Mutations in a minibinder against a sialyltransferase

The target was CMP-N-acetylneuraminate-beta-galactosamide-alpha-2,3-sialyltransferase 2 from Percomorphaceae.

Target sequence: GLQAEKRNFDSYSTTVNTLFKMFPTQSILIEPSPGHCRTCAVVGNSGNLLGSHYGPLIDFNDVIIRMNNGPTKGYEADVGKRTTHHIVYPESASDLDNTTHLVLVPFKIQDLEWLIKALTTGFFGTSYMPVKSKIKANKDLVMVVNPAFMRYVHDTWLEKKGRYPSTGFMTLVIALHICDEVHVFGYGADKDGNWSHYLEKLQDRKLKTGVHPGGHEYSIIQQLAEQQKTQVLYWMVIICQH

Starting binder sequence: MKKKRYFVNIFVSSDPEKPNFEIHLKIREAFREIVKKGDDPEEIKKKAKKAAEKILKENGVKVKIKVEVSEFTID

The two are predicted to dock like this:
Amino acid sequence: GLQAEKRNFDSYSTTVNTLFKMFPTQSILIEPSPGHCRTCAVVGNSGNLLGSHYGPLIDFNDVIIRMNNGPTKGYEADVGKRTTHHIVYPESASDLDNTTHLVLVPFKIQDLEWLIKALTTGFFGTSYMPVKSKIKANKDLVMVVNPAFMRYVHDTWLEKKGRYPSTGFMTLVIALHICDEVHVFGYGADKDGNWSHYLEKLQDRKLKTGVHPGGHEYSIIQQLAEQQKTQVLYWMVIICQH
Amino acid sequence: MKKKRYFVNIFVSSDPEKPNFEIHLKIREAFREIVKKGDDPEEIKKKAKKAAEKILKENGVKVKIKVEVSEFTID
């Protein structure tokens, strides 16, 4: 995103033009139905989902947005089994079925090139960790988060702190923009205060914040969720349109 | 035009392993209606808390709830 603004305009422009030809832009902005309250479930990867039995509650929403390496197989009772949108970057991507939207959050120009090649001829570039050369996804359901929207999130929601938003924070802000109600699951610490994923063992008691403004993002998430040291397994945001 | 937004949070701490789906749906519907009618965040908070407590009591659920309402703009 922020780093995609390099001076090599011709290479960037060629990549963007190829993306527009491959992925229709009209699916990016879904106008809400005036008579229907569109609900989002935003499902993070926190271990606080284990044993929650929130699966049916998550599945009841119109839009179900998952992120990164958040699988449903084997966890359905706790995390649900429906997915409408899966938000990824190249290093976290995996095969999706033909009804799931693949939503790329591009942190760099290479991420855009990866998407094009991974769905066609194969990507053979290098990254800081292994990426899949090819993935299976329905090309008609592929979306790319606009770098301008990422900049907006950084400038407005993160007050220009850090380099760029995390995938989790981007997901939350996206949901707040496309849904009338946002129901948030799996963001936050478990009952012991551990900030771990339900797929992973207890790796880290702190939010991983490398190049992201993690402490600031966490503070904003806490304000939105009123997270406590005790169990906060589920919270909702209801958006009033006046 | 700017959209006014309200944040409504429910903190439930009693038995997270057995969430009652029907109770959650009743509370969501009540909150949606309260937010649609309300302009004042403090009035929305009071009404939402009262509605949630009533629904929980009527269904025999003993939980600790916390309702917070904040106003923010989404552009």
């Amino acid at each position: 995103g922020l780093q995609a603004e390099k001076r090599n305009f011709d290479s960037y422009s060629t990549t963007v033009n190829t993306l527009f030809k491959m992925f229709p832009t009209q699916s990016i902005l879904i106008e809400p139905s005036p008579g229907h309250c569109r609900t989002c479930a935003v499902v993070g990867n926190s271990g606080n989902l284990l044993g929650s039995h929130y699966g049916p509650l998550i599945d009841f929403n119109d839009v179900i947005i998952r992120m990164n390496n958040g699988p449903t197989k084997g966890y359905e009772a706790d995390v649900g089994k429906r997915t409408t949108h899966h938000i990824v970057y190249p290093e976290s991507a995996s095969d999706l079925d033909n009804t799931t939207h693949l939503v790329l959050v591009p942190f760099k120009i290479q991420d855009l090139e990866w998407l094009i090649k991974a769905l066609t001829t194969g990507f053979f570039g290098t990254s800081y960790m292994p990426v899949k050369s090819k993935i299976k996804a329905n090309k008609d359901l592929v979306m790319v988060v606009n770098p301008a929207f990422m900049r907006y999130v950084h400038d407005t929601w993160l007050e220009k702190k850090g380099r760029y938003p995390s995938t989790g924070f981007m997901t939350l802000v996206i949901a707040l923009h496309i849904c009338d109600e946002v129901h948030v699951f799996g963001y936050g610490a478990d009952k012991d205060g551990n900030w771990s994923h339900y797929l992973e063992k207890l790796q880290d008691r702190k939010l991983k914040t490398g190049v992201h403004p993690g402490g600031h993002e966490y503070s904003i998430i806490q304000q939105l969720a009123e997270q406590q040291k005790t169990q906060v397994l589920y919270w909702m945001v209801i958006i009033c349109q006046h | 035009m700017k959209k006014k937004r309200y944040f409504v949070n429910i903190f439930v701490s009693s038995d997270p392993e057995k969430p009652n789906f029907e109770i959650h749906l009743k509370i969501r519907e009540a909150f949606r209606e309260i937010v649609k009618k309300g302009d004042d965040p403090e009035e929305i908070k009071k009404k939402a808390k009262k509605a949630a407590e009533k629904i929980l009591k009527e269904n025999g659920v003993k939980v600790k709830i916390k309702v917070e309402v904040s106003e923010f703009t989404i552009d």

All structures and effects described here were predicted by a structural model and, though plausible, have not been verified by measurement.

The first variant was F11M/R32N. Binder F11, on the first strand, had no consistent partner, while R32, on the helix, lay against target C37 and formed a salt bridge with E181. Predicted affinity decreased, and the starting design remained the baseline. The variant could not be placed reliably on the target, so loss of the charge pair was only a possible cause.

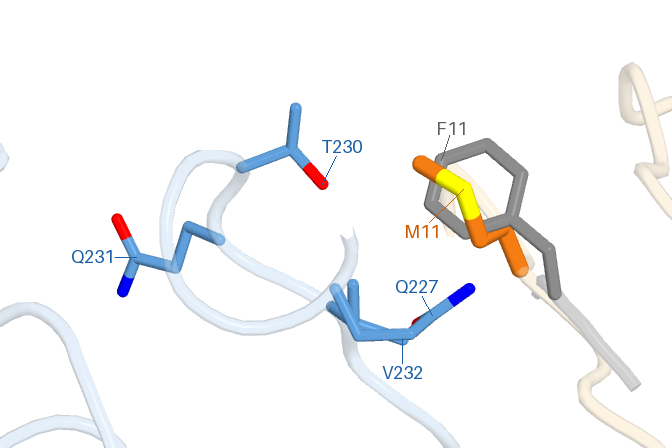
F11M near target Q227, Q231 and V232, with the old side chain in gray, the new one in orange and target residues in blue. These views use one predicted model apiece and draw its polar contacts as dashes; the text counts only contacts that most of the models share.

F21W/D39S changed a helix residue that rested on target P56, L57 and F60, and a loop residue hydrogen-bonded to target H242. The pair was predicted to be neutral and was not kept. W21 traded target F60 for H53 and Y54, while S39 lost the hydrogen bond. Gains and losses may have cancelled.

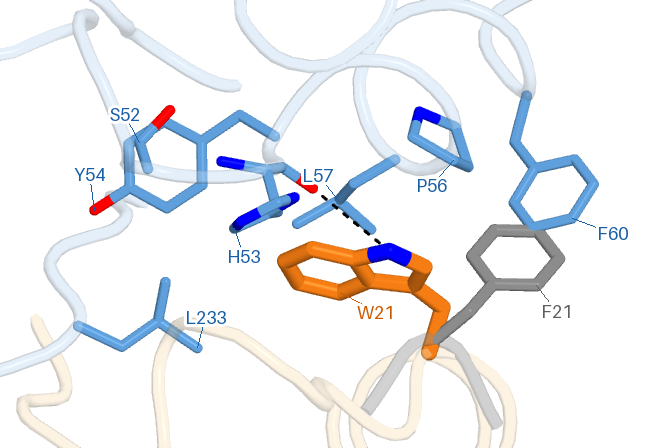
F21W beside target H53, Y54, P56, L57 and F60.

In V8Y/R28S, the strand valine had only grazed target M236 to I238, whereas the helix arginine had hydrogen-bonded to target N61 and H183 and touched M236. The variant was predicted to be deleterious. Y8 remained marginal, and S28 bonded to target E181 instead. Serine was probably too short to reach the arginine's partners.

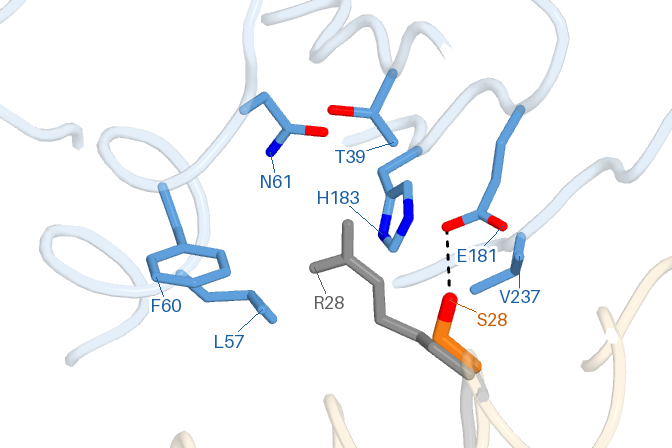
R28S among target N61, E181 and H183.

R5F/F21L replaced a first-strand arginine lying against target I239, along with the helix phenylalanine on target P56, L57 and F60. Predicted affinity increased, and this variant became the baseline. F5 met target W157 and L176, while L21 kept the old contacts. An aromatic ring plausibly suited that nonpolar patch better than a charged side chain, although neither mutation was tested alone.

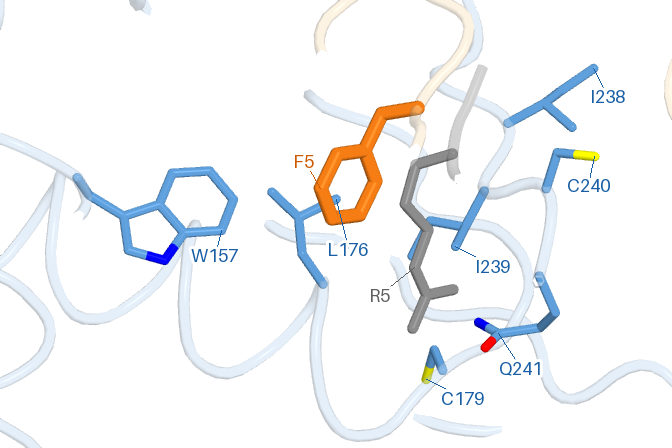
R5F with target W157, L176 and I239.

Next came F5R/R32S, which altered the ring on target W157 and L176 and the arginine paired with target E181. Predicted affinity decreased sharply. R5 lay against target I239 and Q241, and S32 hardly reached E181. Giving up both nonpolar packing and a salt bridge likely outweighed a new charge pair between binder K3 and target E31.

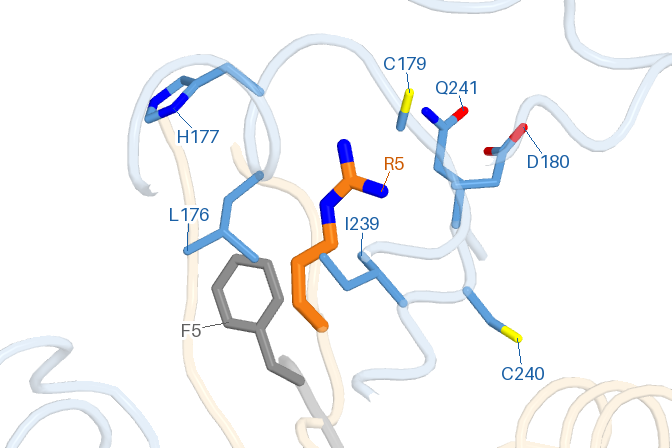
F5R near target L176, I239 and Q241.

V8K/R32W changed a valine in light contact with target W235 and M236, plus the arginine at target C37 and E181. The combination was predicted to be strongly deleterious. No reliable binding arrangement emerged, so contacts could not explain the result. A new charge on the strand or a bulky, uncharged ring facing the glutamate might have been responsible.

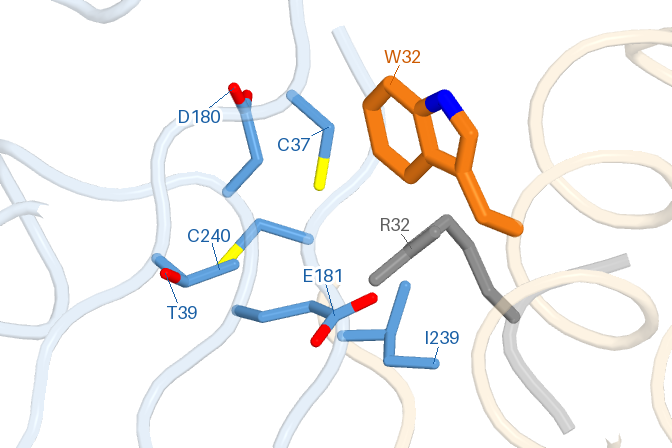
R32W beside target C37, T39 and E181.

R32H/I74F again replaced the partner of target C37 and E181, together with a second-strand isoleucine touching target T156 and W157. A large decrease in predicted affinity followed. H32 retained C37 but offered E181 only a hydrogen bond, F74 touched just W157, and the binder shifted. Histidine, shorter and mostly uncharged, may have been a poor substitute, or the larger F74 may have disturbed the fit.

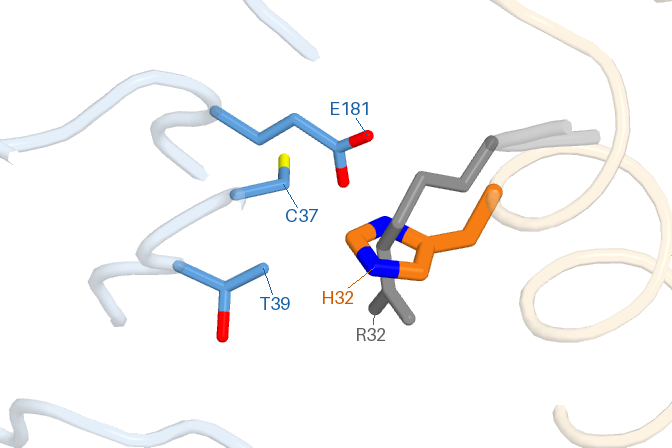
R32H with target C37, T39 and E181.

Y6F/R32K made conservative changes to a strand tyrosine that skimmed target V237 and I238 and to the arginine bridging to target E181. Predicted affinity decreased. F6 stayed peripheral, K32 preserved both the salt bridge and the contact with target C37, and binder R28 also paired with E181. The contacts did not account for the loss.

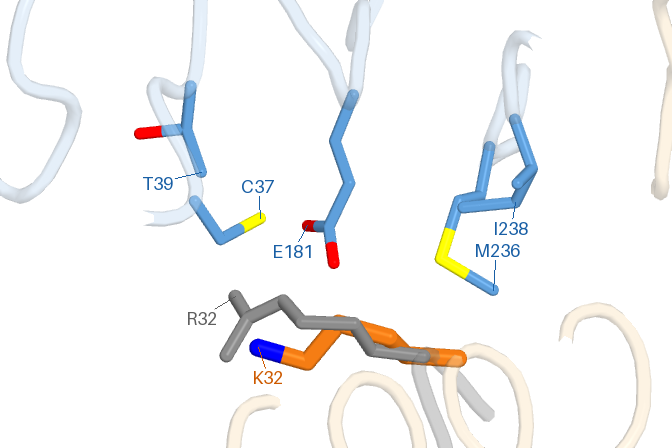
R32K facing target C37 and E181.

In N9D/H24N, the original strand asparagine had touched target L233 and the helix histidine had touched target L57. This variant was predicted to be highly deleterious. N24 still reached L57, but D9 only brushed target Q223, W235 and M236, and the binder moved. A carboxylate near largely nonpolar residues could have been costly, as could removal of the histidine ring.

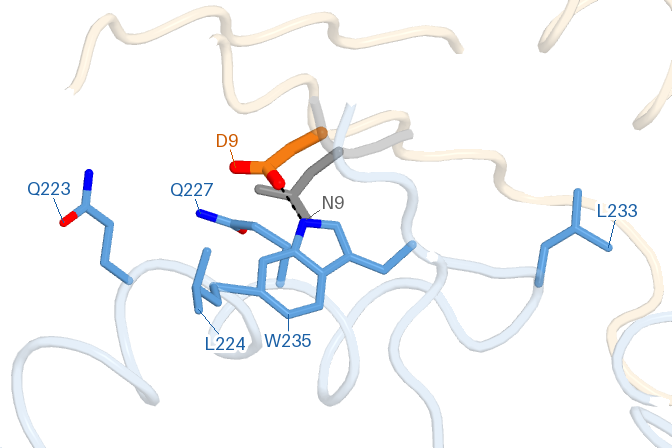
N9D near target Q223, L233 and W235.

F5E/K18R exchanged the phenylalanine on target W157 and L176 and a loop lysine beside target H53. Predicted affinity decreased greatly. E5 touched target I239 instead, and R18 found no stable partner. Binder I74 also lost target T156 and W157, and R28 lost its bond to target N61. Replacing the ring with a charge may have loosened the nonpolar cluster around W157.

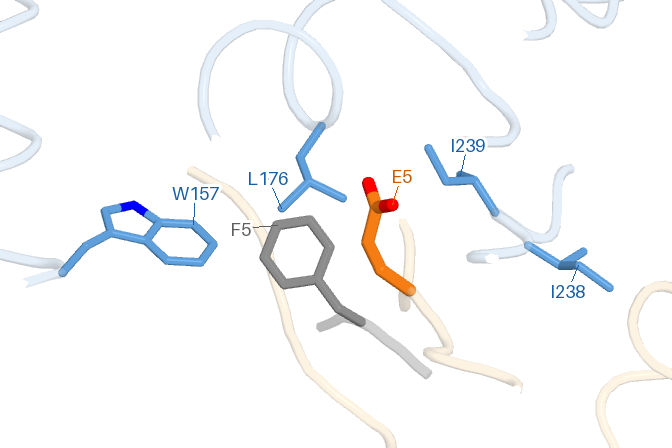
F5E with target W157, L176 and I239.

F7A/N9Q changed two first-strand residues: F7, which had no lasting target contact in the baseline, and N9, which lay against target L233. The pair was predicted to be beneficial and joined R5F/F21L in the baseline. Q9 reached target M236 as well as L233, A7 sat lightly by M236 to I238, and binder F72 and I74 gained target L176, although F5 lost W157. Removing an unused ring may have let the strand settle, or the longer glutamine may have fitted better.

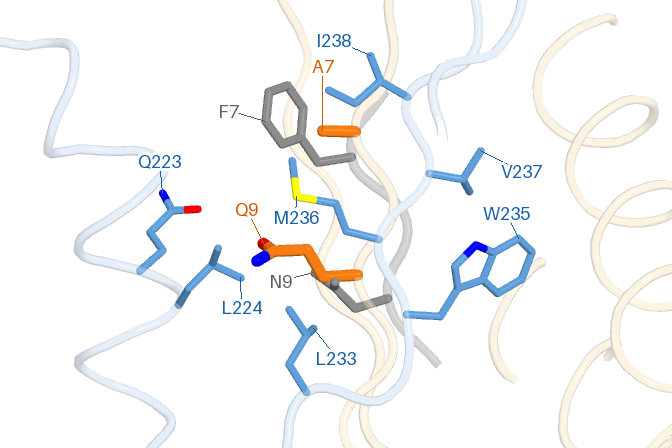
F7A and N9Q along target L233, M236, V237 and I238.

F5K/G38V followed. Binder F5 now nestled among target L176, I238, I239 and C240, while the loop glycine scarcely met target Q241. Predicted affinity decreased. K5 held only I238 and C240, V38 added no contact, and binder V12 lost its packing against target V232. The slender, charged lysine probably covered this nonpolar surface less well than a ring.

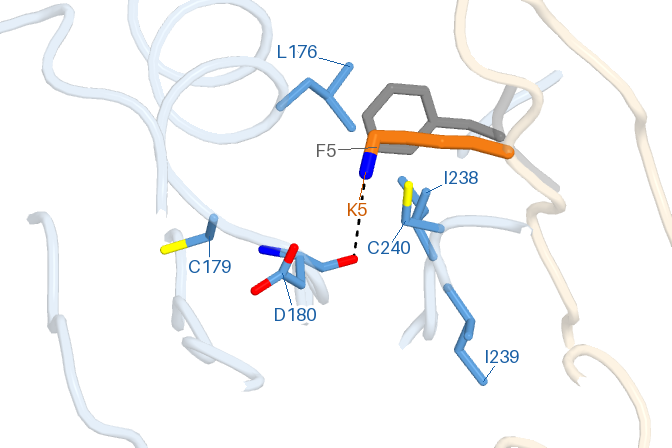
F5K among target L176, I238, I239 and C240.

The single mutation L25I altered a helix residue resting on target F60. Predicted affinity increased, and I25 was carried into the baseline. It still touched F60, while binder L21 gained target P56. Binder R28 gave up a salt bridge with target E181 for a hydrogen bond to T39 and contact with F60. Branching closer to the backbone seemed to help by adjusting how neighboring helix residues met the target.

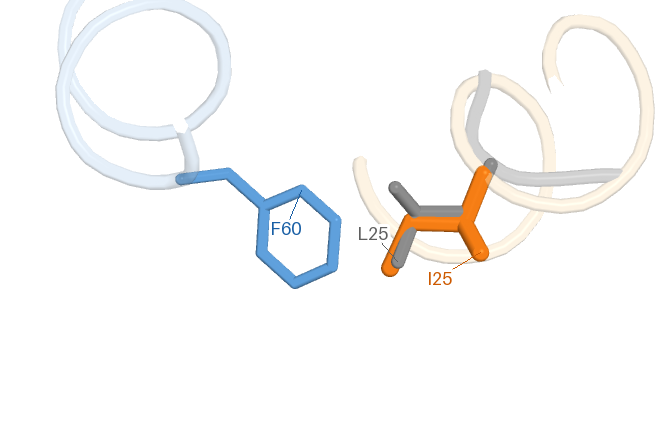
L25I against target F60.

F72I reduced the size of a second-strand residue in contact with target W157, L176 and I238. It was predicted to be neutral, and the baseline kept F72. I72 retained W157 and I238 without L176, and binder K3 lost target C240. An aliphatic side chain was apparently sufficient here.

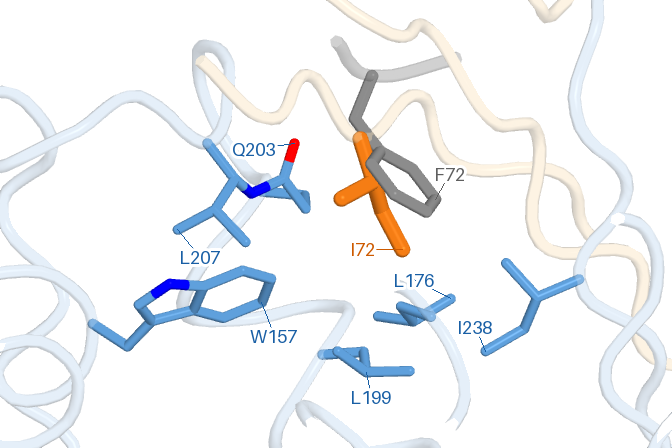
F72I near target W157, L176 and I238.

H24K replaced the helix histidine that by then touched both target L57 and W235. On its own, it was predicted to be strongly deleterious. K24 kept L57 but lost W235, and the binder loop at K18 and P19 shed contacts with target H53, Y54 and L57. The compact ring likely fitted against the tryptophan and supported the loop in a way that flexible lysine could not.

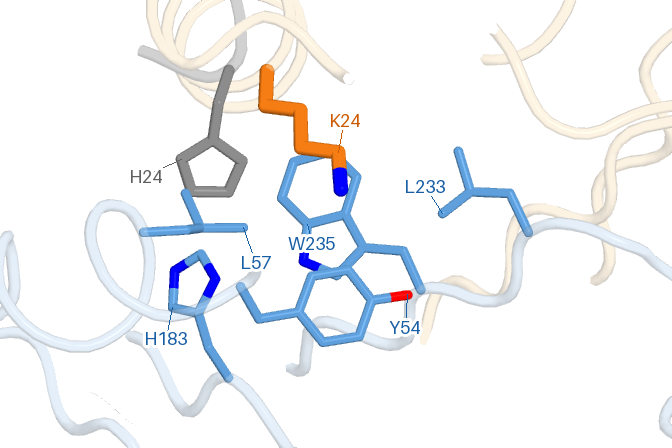
H24K with target Y54, L57 and W235.

I10P/V12I changed residues that paired the binder's first strand with a target strand. I10 had made backbone hydrogen bonds with target Y234 and W235, and V12 with target V232. Predicted affinity decreased steeply. Those bonds disappeared, P10 merely touched W235, I12 lost steady contact, and the binder shifted. Proline lacks an amide hydrogen and fits strands poorly, making it the likelier cause, though it was not tested separately.

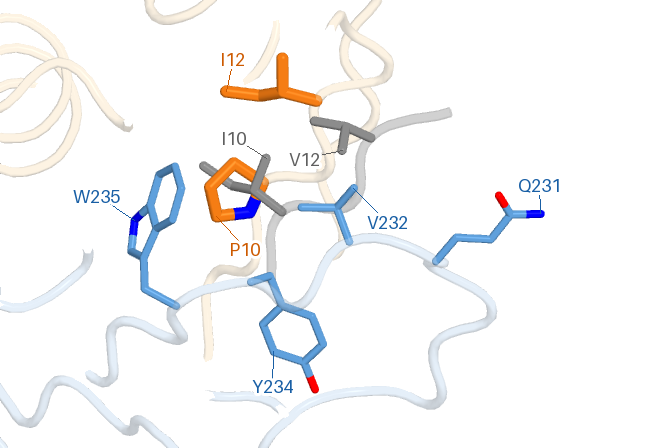
I10P and V12I alongside target V232, Y234 and W235.

F11Y/F72R replaced one ring lying across target Q227, Q231, V232 and L233 and another on target W157, L176 and I238. The variant was predicted to be deleterious. Y11 kept only L233, and R72 had no consistent partner. Because isoleucine had been tolerated at position 72, any harm there probably came from adding charge more than from losing the ring. The reduced contact at position 11 could also have contributed.

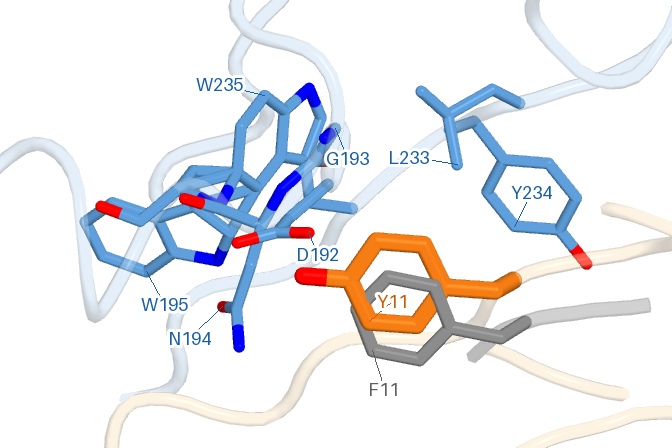
F11Y near target L233, Y234 and W235.

I25L/D75P restored leucine at the helix position on target F60 and changed the terminal aspartate, which had been in faint contact with target Y152 and H177. Predicted affinity was essentially unchanged, and the baseline stood. L25 kept F60 and P75 settled against target Y152 and T156, but binder R28 lost target T39 and F60. Since L25I alone had helped, the proline may have offset its reversal.

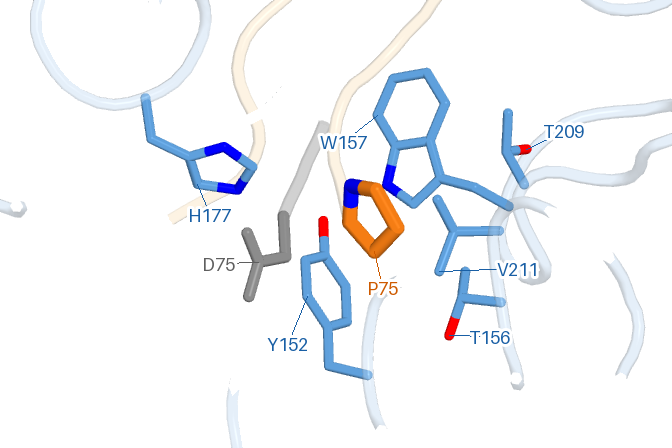
D75P beside target Y152, T156 and H177.

The best design overall carried R5F/F7A/N9Q/F21L/L25I. Its predicted affinity was far higher than that of the starting design, and its interface was modelled with confidence.

Final binder sequence: MKKKFYAVQIFVSSDPEKPNLEIHIKIREAFREIVKKGDDPEEIKKKAKKAAEKILKENGVKVKIKVEVSEFTID

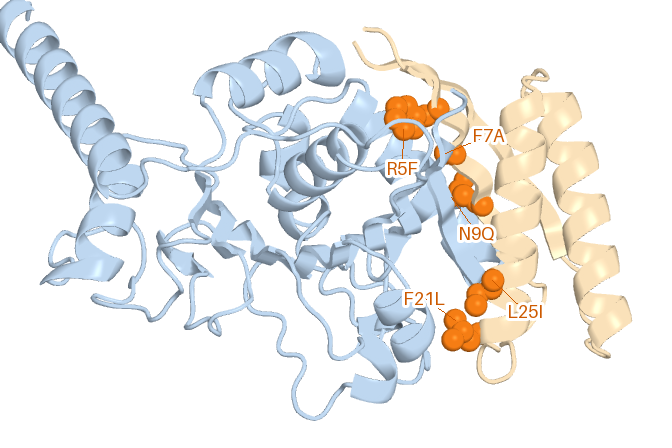
The final complex, with the target in pale blue, the binder in pale orange and side chains that differ from the start as orange spheres.

The predictions favored a binder whose first strand paired with the target between V232 and Q241, through backbone hydrogen bonds from binder positions 4, 6, 8, 10 and 12. Along that strand they favored phenylalanine at 5, a small residue at 7 together with glutamine at 9, and retention of F11. Nonpolar side chains at binder positions 5, 72 and 74 covered the patch around target W157, L176 and I238, with either phenylalanine or isoleucine serving at 72. On the helix, the preferred set was L21 and I25 against target P56, L57 and F60, H24 against target W235, R28 bonded to target T39, N61 and H183, and R32 paired with target E181.

The predictions argued against charged residues at binder position 5, lysine at 24 and proline within the paired strand, and less directly against lysine at 8, aspartate at 9, serine at 28 and arginine at 72. Every variant that replaced R32 lost predicted affinity, even with lysine. Of these cautions, only H24K rested on a mutation tested alone.